# Design review: a helical minibinder for a DUF6883 protein

The target is a DUF6883 domain-containing protein from Methylobacteriaceae, possibly one domain of the full protein.

Target sequence: MIGPVSYPAQFRVDDDKVRRYLLDPNHEDGGPKCAFLLSVGFSIDNPITLMTTLVGHPTPSTLTRAYPMPYGLRYHFEGPMLCPDGTAANIRTVWQVDDQPGLHPARFITLKPLQKVPRDP

Starting binder, 92 residues: MLSEELKEKFRRLARAFNRDVDEAEKNYSGSALYDALSEAYGKHRNSIFAVVEELADEAGRDPELRRELRRLAKESGSKMAQAQVLQLLAQR

Backbone model:
Amino acid sequence: MIGPVSYPAQFRVDDDKVRRYLLDPNHEDGGPKCAFLLSVGFSIDNPITLMTTLVGHPTPSTLTRAYPMPYGLRYHFEGPMLCPDGTAANIRTVWQVDDQPGLHPARFITLKPLQKVPRDP
Amino acid sequence: MLSEELKEKFRRLARAFNRDVDEAEKNYSGSALYDALSEAYGKHRNSIFAVVEELADEAGRDPELRRELRRLAKESGSKMAQAQVLQLLAQR
């Protein structure tokens, strides 16, 4: 049984997740995400912009799920992401804290564009 | 007026974040810069967010206090803090 969910101490997006997954159009699982990210103005020429945007996406109020994994806890956050083209895209970001939540950073796992934009800003 | 104690805490945290970002940009490039910025953002995000959340709660729907909070964030020079203020005020 899982006790109270600890909010992650920090969030980290590994360089490989940005360069070799999210912004790699040839990645087997990441290709559609790459198409989305390019369409809203992200670019492999400035991977730091995507990283800082992703690190800024989670908040305590947008946490929608937290659940156990074999080696830690997995977290979902759902809400708007301000993109370089000026749009606010509704997305889910998924993160995992390995081992001890609250002590170890939550590493970025994936993102998924969501179909509906929140009606109120 | 927003709490002076909270505003001073915010300023301290924003300066610490800005110092880490400035140091990273001064000392690194390429992949090393990415790692340094990722660390700076990851390290400071939660603490700054928490103080901004308290300030946004204090401001509530009061237009003058909300303006004061936006000004505080702009004066800090922290892009992260400015984004957090806009987000948290929009939720209230």
């Amino acid at each position: 049984m899982i006790g109270p969910v600890s909010y992650p101490a920090q969030f980290r997006v590994d360089d490989d997740k940005v360069r070799r997954y999210l912004l790699d159009p040839n990645h087997e699982d990441g290709g559609p995400k790459c198409a989305f990210l390019l369409s809203v103005g992200f670019s492999i020429d400035n991977p730091i912009t995507l990283m800082t945007t992703l690190v800024g996406h989670p908040t305590p109020s947008t946490l929608t799920r937290a659940y156990p994994m074999p080696y830690g806890l997995r977290y979902h956050f759902e809400g708007p992401m301000l993109c370089p083209d000026g749009t606010a895209a509704n997305i889910r970001t998924v993160w995992q804290v390995d081992d001890q939540p609250g002590l170890h950073p939550a590493r970025f796992i994936t993102l998924k564009p969501l179909q509906k934009v929140p009606r109120d800003p | 007026m927003l709490s002076e104690e909270l505003k001073e805490k915010f300023r301290r945290l924003a300066r610490a974040f800005n110092r880490d970002v400035d140091e990273a940009e001064k000392n690194y490039s390429g992949s090393a810069l990415y790692d340094a910025l990722s660390e700076a953002y990851g390290k400071h995000r939660n603490s700054i967010f928490a103080v901004v959340e308290e300030l946004a709660d204090e401001a509530g729907r009061d237009p003058e206090l909300r303006r004061e909070l936006r000004r505080l964030a702009k004066e800090s020079g922290s892009k992260m803090a400015q984004a957090q203020v806009l987000q948290l005020l929009a939720q209230r």

The starting binder lies against the target mainly along helix 2. At one end, its Tyr34 hydrogen-bonds to the backbone of target Val13 and, with Leu33, Leu37 and Ser38, covers a patch around target Ile48 and Met51. Further along, binder Tyr41 rests on target Thr52, Arg45 and Asn46 bond to target backbone, and Phe49 meets the target's Thr59–Pro60 loop.

All structures and binding effects here are computed estimates that no experiment has checked. Each variant is compared with the reference, the best design so far. Substitutions always refer to the binder.

## The Thr59 loop and neighboring surfaces

The first variant is p.Lys43Asn/p.Gln87His/p.Ala90Leu. Lys43 grazes target Gln10, Gln87 grazes target Thr59, and Ala90 has no stable partner. It comes out behind in the prediction. Asn43 bonds to Gln10 and His87 meets target Thr59 and Pro80, but the pose shifts and binder Leu33 and Leu37 leave target Ile48, which may outweigh those gains.

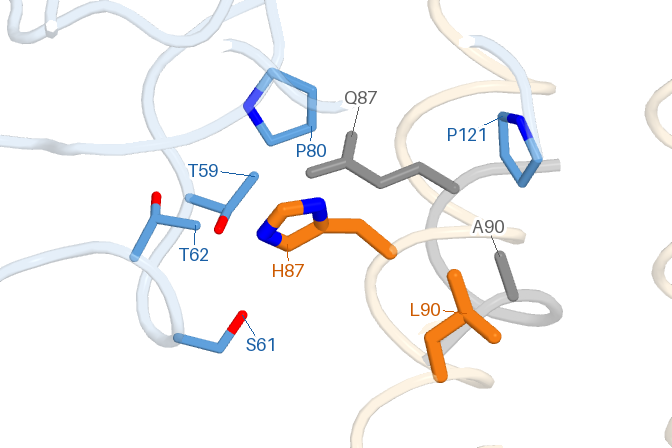
Substitutions p.Gln87His/p.Ala90Leu with target Thr59, Ser61, Thr62 and Pro80; close-ups show old side chains in gray, new ones in orange and the target in blue. Dashes in these pictures mark polar contacts in a single prediction; the text goes by what most predictions agree on, which may be fewer bonds.

In p.Asn46Tyr, the outgoing asparagine hydrogen-bonds to the backbone of target Pro8 and Ala9. The prediction puts this far behind, with no reliable binding mode. A large ring probably cannot reproduce the short amide's bonds.

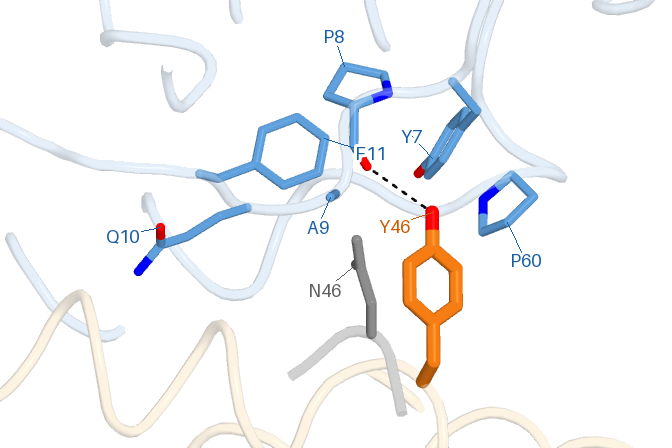
Substitution p.Asn46Tyr beside target Pro8, Ala9 and Gln10.

Next, p.Leu37Val/p.Gln84Trp changes a leucine resting on target Ile48 and a helix 4 glutamine without lasting contacts. It comes out ahead in the prediction and becomes the reference. Val37 touches target Met51 instead, while Trp84 lies against target Gly56 and bonds to its backbone. Glycine leaves room for a flat ring, though this pair alone cannot assign credit.

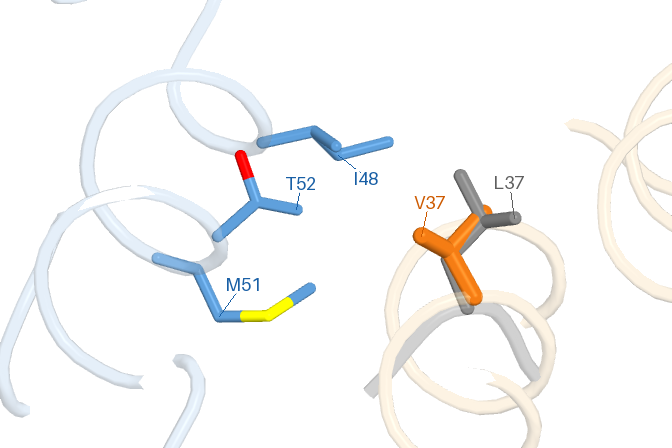
Substitution p.Leu37Val with target Ile48, Met51 and Thr52.

With p.Phe49His, the ring against target Thr59 and Pro60 becomes smaller and polar. The variant falls far behind in the prediction and cannot be placed confidently. In this arrangement, the loop appears to need phenylalanine's nonpolar face.

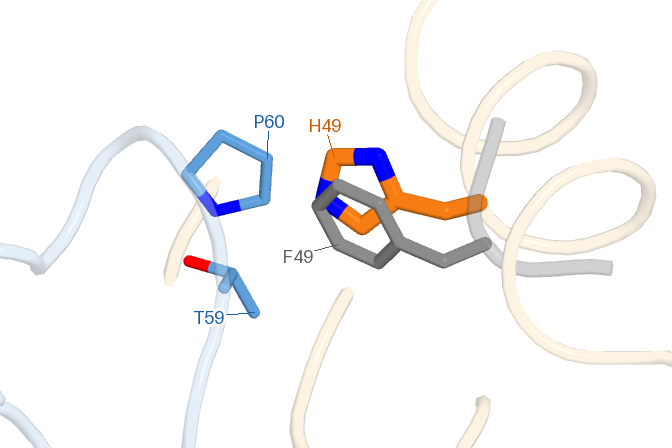
Substitution p.Phe49His next to target Thr59 and Pro60.

The substitution p.Leu88Val shortens a helix 4 residue with no persistent target contact. It comes out far behind in the prediction. Val88 is no more engaged, and although binder Gln87 now bonds to target Gly56, Trp84 loses that bond and Phe49 leaves target Pro60. The effect seems indirect, perhaps through the binder's own helix packing.

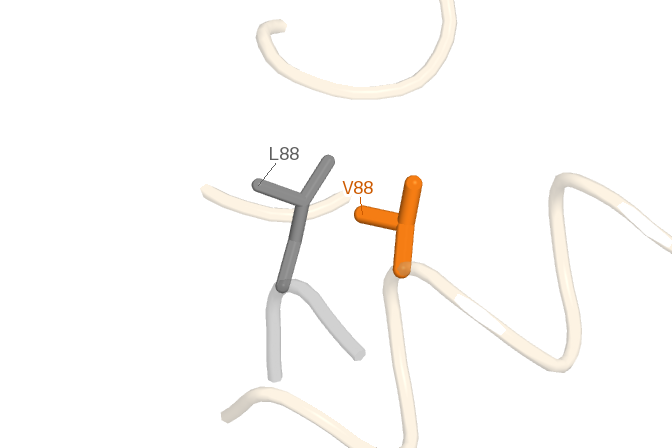
Substitution p.Leu88Val, with no target residue near enough to draw.

In p.Tyr34Val/p.Gln91His, Tyr34 holds target Val13 and touches Asp14, Asp15, Val18, Ile48 and Met51, whereas Gln91 only skims target Ser61 and Thr62. The prediction leaves the pair far behind, without a dependable pose. Losing the tyrosine's reach is a plausible cause, but is not isolated.

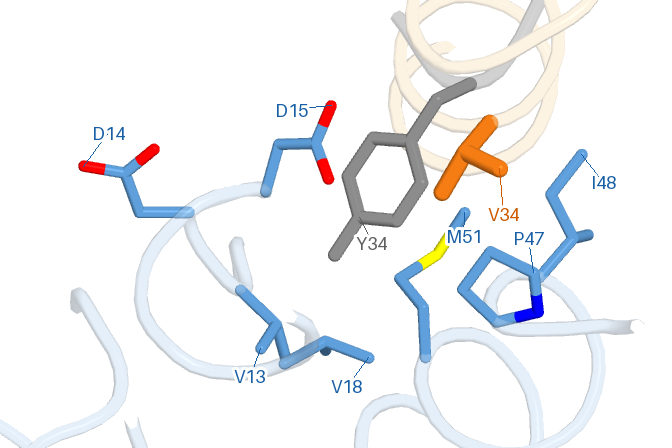
Substitution p.Tyr34Val overlaid on the earlier pose, with target Val13, Asp15, Ile48 and Met51.

Variant p.Phe49Gln removes the ring that covers target Thr59 and Pro60. It lands far behind in the prediction, and its placement is uncertain. A flexible amide presumably makes a poor surface for proline.

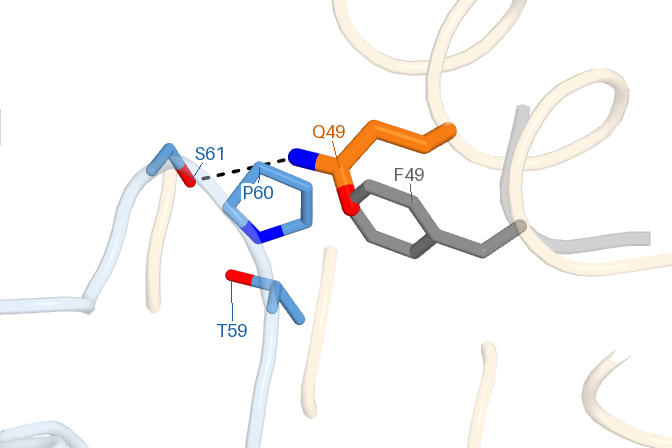
Substitution p.Phe49Gln with target Thr59, Pro60 and Ser61.

For p.Gly42Tyr/p.Ala83Tyr, Gly42 lightly touches target Ala9 and Gln10, and Ala83 sits against target Leu82. The variant comes out far behind in the prediction. No convincing complex forms, possibly because one or both rings crowd the target.

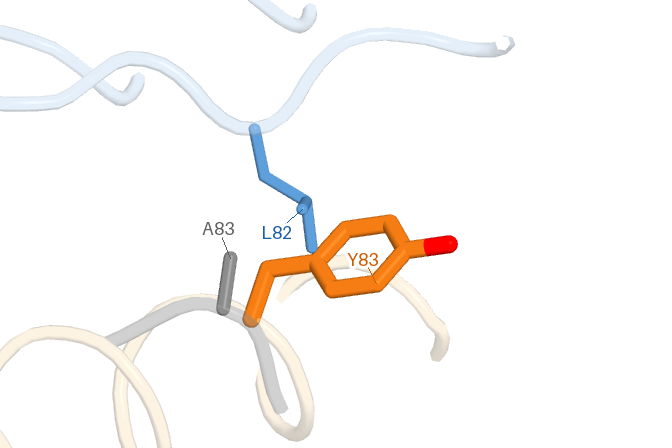
Substitution p.Ala83Tyr overlaid on the earlier pose, beside target Leu82.

## The Ile48–Met51 patch and the Arg12 strand

The reversal p.Val37Leu lengthens the side chain touching target Met51. The prediction places it ahead, making it the reference. Leu37 regains target Ile48, probably through its longer reach, and binder Arg45 and Met80 add contacts with target Pro58 and Gly56, respectively. Only Trp84 now differs from the start, so it accounts for the earlier gain.

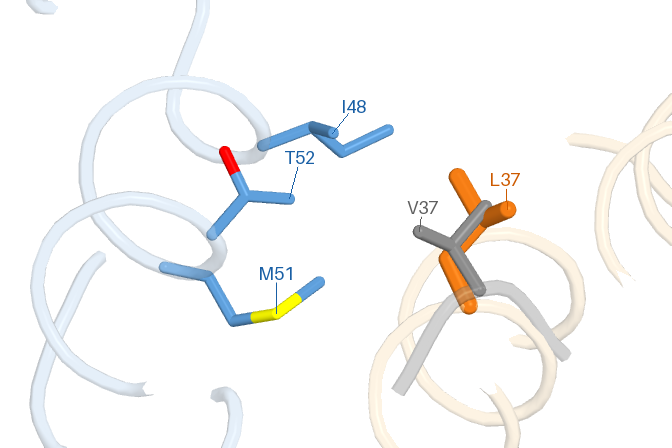
Substitution p.Val37Leu among target Ile48, Met51 and Thr52.

In p.Tyr34Ala/p.Leu88Val, the tyrosine bonded to target Val13 is trimmed along with the non-contacting Leu88. This comes out behind in the prediction. The pose shifts: Ala34 meets target Arg12 and Met51, and binder Ser31 bonds to Arg12, but Leu37, Ser38 and Tyr41 lose contacts on the target helix. Val88, still unengaged, did badly alone and may be the burden.

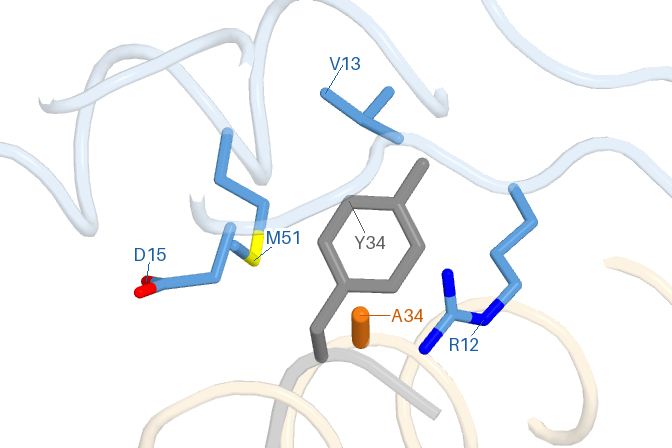
Substitution p.Tyr34Ala, with the old binder overlaid on the new pose near target Arg12, Val13 and Met51.

Variant p.Tyr34Lys/p.Arg45Asn/p.Trp84Gln replaces residues bonded to target backbone: Tyr34 at Val13, Arg45 at Val55 and Pro58, and Trp84 at Gly56. It trails far behind in the prediction, with no trustworthy pose. Disturbing these anchors together may be too much, and their shares cannot be separated.

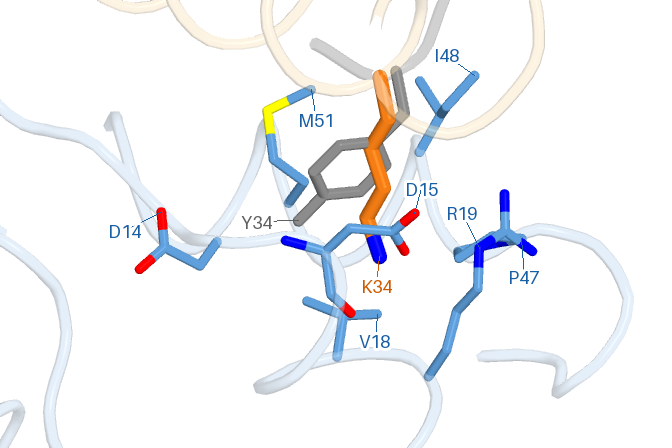
Substitution p.Tyr34Lys overlaid on the earlier pose, with target Asp14, Asp15, Val18 and Met51.

With p.Leu37Ile/p.Ser38Thr/p.Gly42Met, Leu37 starts on target Ile48, Ser38 on Met51, and Gly42 just within reach of Ala9–Phe11 and Val55. The result is far behind in the prediction, and the binder finds no clear position. Branching near the backbone may strain the helix, or methionine may lack space.

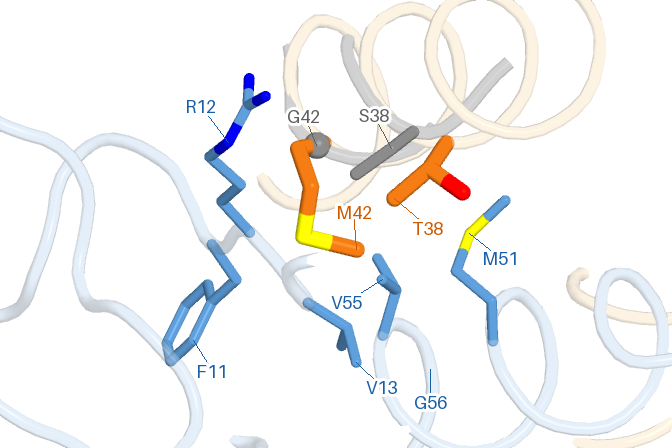
Substitutions p.Gly42Met/p.Ser38Thr overlaid on the earlier pose, near target Phe11, Arg12, Met51 and Val55.

The combination p.Tyr34Ala/p.Phe49His/p.Trp84Gln alters the residues on target Val13, Thr59–Pro60 and Gly56, respectively. It comes out ahead in the prediction and is carried forward. In a shifted pose, Ala34 meets target Arg12 and Met51, His49 keeps the loop contacts and bonds to target Ser61, and Gln84 touches Thr59. Binder Ser31 bonds to Arg12, and Glu25 reaches target Ile48 as Leu37 leaves it.

Each substitution has appeared in a losing variant, so they probably depend on one another. Both Ala34 variants move toward Arg12, and that shift may give histidine a polar partner it previously could not use.

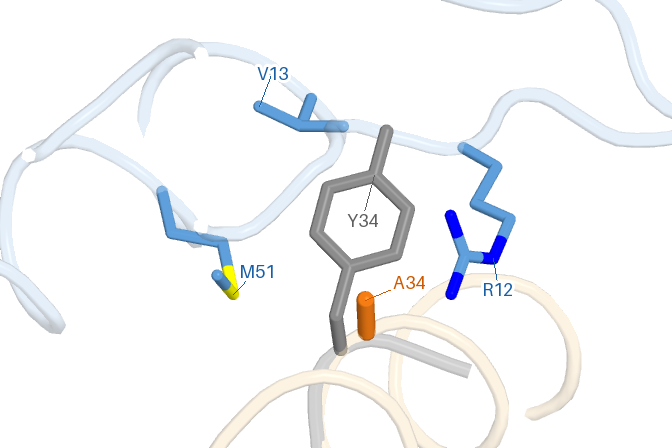
Substitution p.Tyr34Ala, with the old binder overlaid on the new pose beside target Arg12, Val13 and Met51.

In p.Asp35Met/p.Leu88Phe, Asp35 forms a salt bridge with target Arg12 and Leu88 brushes target Ser61. The prediction ranks this far behind. Phe88 rests on Ser61, but Met35 hardly reaches Arg12 and binder Ser31 loses its bonds there. Removing the negative charge is the likelier cause, though Phe88 may contribute.

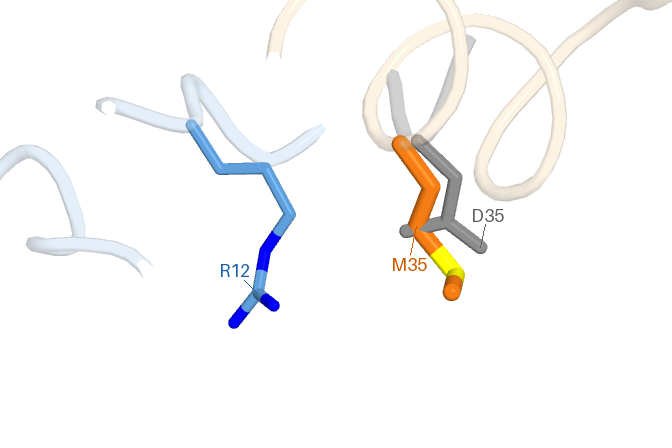
Substitution p.Asp35Met facing target Arg12.

## The middle of helix 2 and the helix 4 edge

Variant p.Ser38Ile/p.Tyr41Trp/p.Arg45Tyr changes further partners of the target backbone: Ser38 bonds to Phe11, Tyr41 to Thr52, and Arg45 to Val55 and Pro58. It comes out far behind in the prediction. The binder docks differently, with Ile38 near target Asp15 and Arg19, Trp41 across Ile48–Val55, and Tyr45 bonded to Phe11. The added hydrophobic surface apparently cannot replace the original bonds.

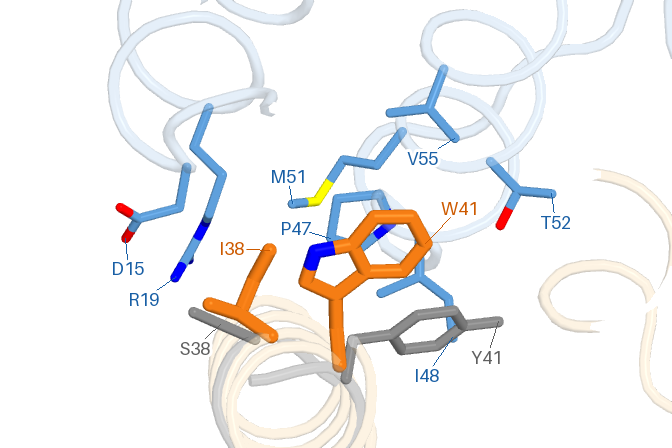
Substitutions p.Ser38Ile/p.Tyr41Trp, with the old binder overlaid on the new pose near target Asp15, Arg19, Ile48 and Met51.

For p.Leu37Thr/p.Gln84His, Leu37 spans target Met51 and Thr52, and Gln84 touches Thr59. The pair drops far behind in the prediction. His84 keeps Thr59, but Thr37 loses Met51, and binder Glu25 and Ser31 release target Ile48 and Arg12. The shorter, polar threonine may loosen that end of the interface.

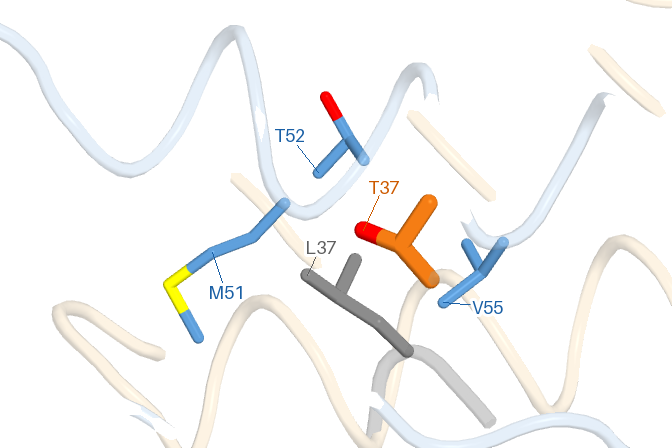
Substitution p.Leu37Thr against target Met51, Thr52 and Val55.

In p.Gly42Trp/p.His49Gln, Gly42 skirts target Ala9 and Gln10, while His49 lies on Thr59–Ser61 and bonds to Ser61. Far behind in the prediction, the variant has no settled pose. Crowding at position 42 and loss of the ring at 49 both fit earlier results.

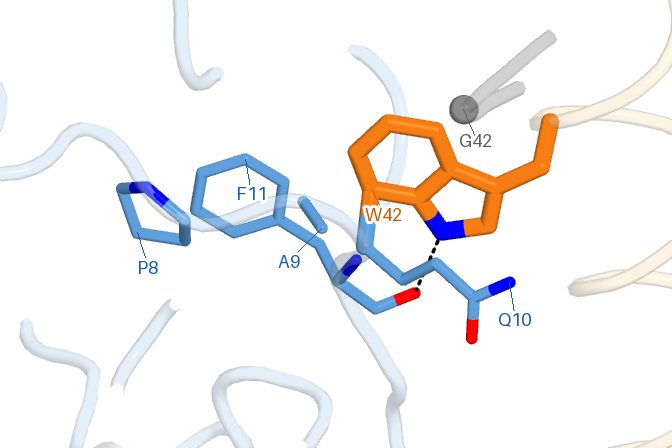
Substitution p.Gly42Trp beside target Pro8, Ala9, Gln10 and Phe11.

The substitution p.Gln87Tyr replaces a residue touching target Thr62 and Pro80. It comes out about level in the prediction, so the reference stays. Tyr87 keeps both contacts and adds target Ser61, suggesting room for a ring but little benefit.

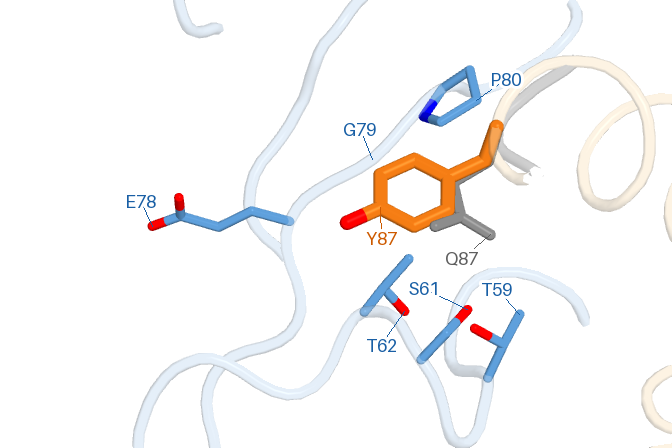
Substitution p.Gln87Tyr with target Ser61, Thr62 and Pro80.

## What the target asks of a binder

The best design differs from the start only by p.Tyr34Ala/p.Phe49His. It comes out far ahead of the start in the prediction, with a confidently modeled interface.

Final binder: MLSEELKEKFRRLARAFNRDVDEAEKNYSGSALADALSEAYGKHRNSIHAVVEELADEAGRDPELRRELRRLAKESGSKMAQAQVLQLLAQR

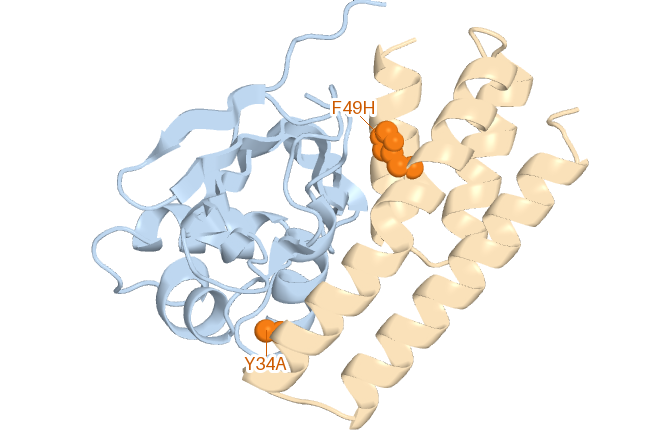
The final complex, with the target pale blue, the binder pale orange and side chains changed from the start as orange spheres.

The predictions favor a helix that engages target Arg12 at one end and the Thr59–Ser61 loop at the other. Near Arg12, they favor a small binder residue at 34, with Ser31 and acidic Asp35 supplying polar partners. Binder Leu33 and Leu37 cover the target's Ile48–Thr52 surface, and leucine does better than valine at 37. Ser38, Tyr41 and Arg45 bond to exposed target backbone. Position 49 favors a ring: phenylalanine in the starting pose, histidine alongside Ala34 and Gln84 in the shifted one.

The predictions argue against tyrosine at 46, glutamine at 49 and valine at 88, even though position 88 scarcely meets the target. Bulk at 42 also looks unfavorable, although it is only tested with other changes. Above all, they favor choosing positions 34, 49 and 84 together, because the side chain that suits each appears to depend on the pose.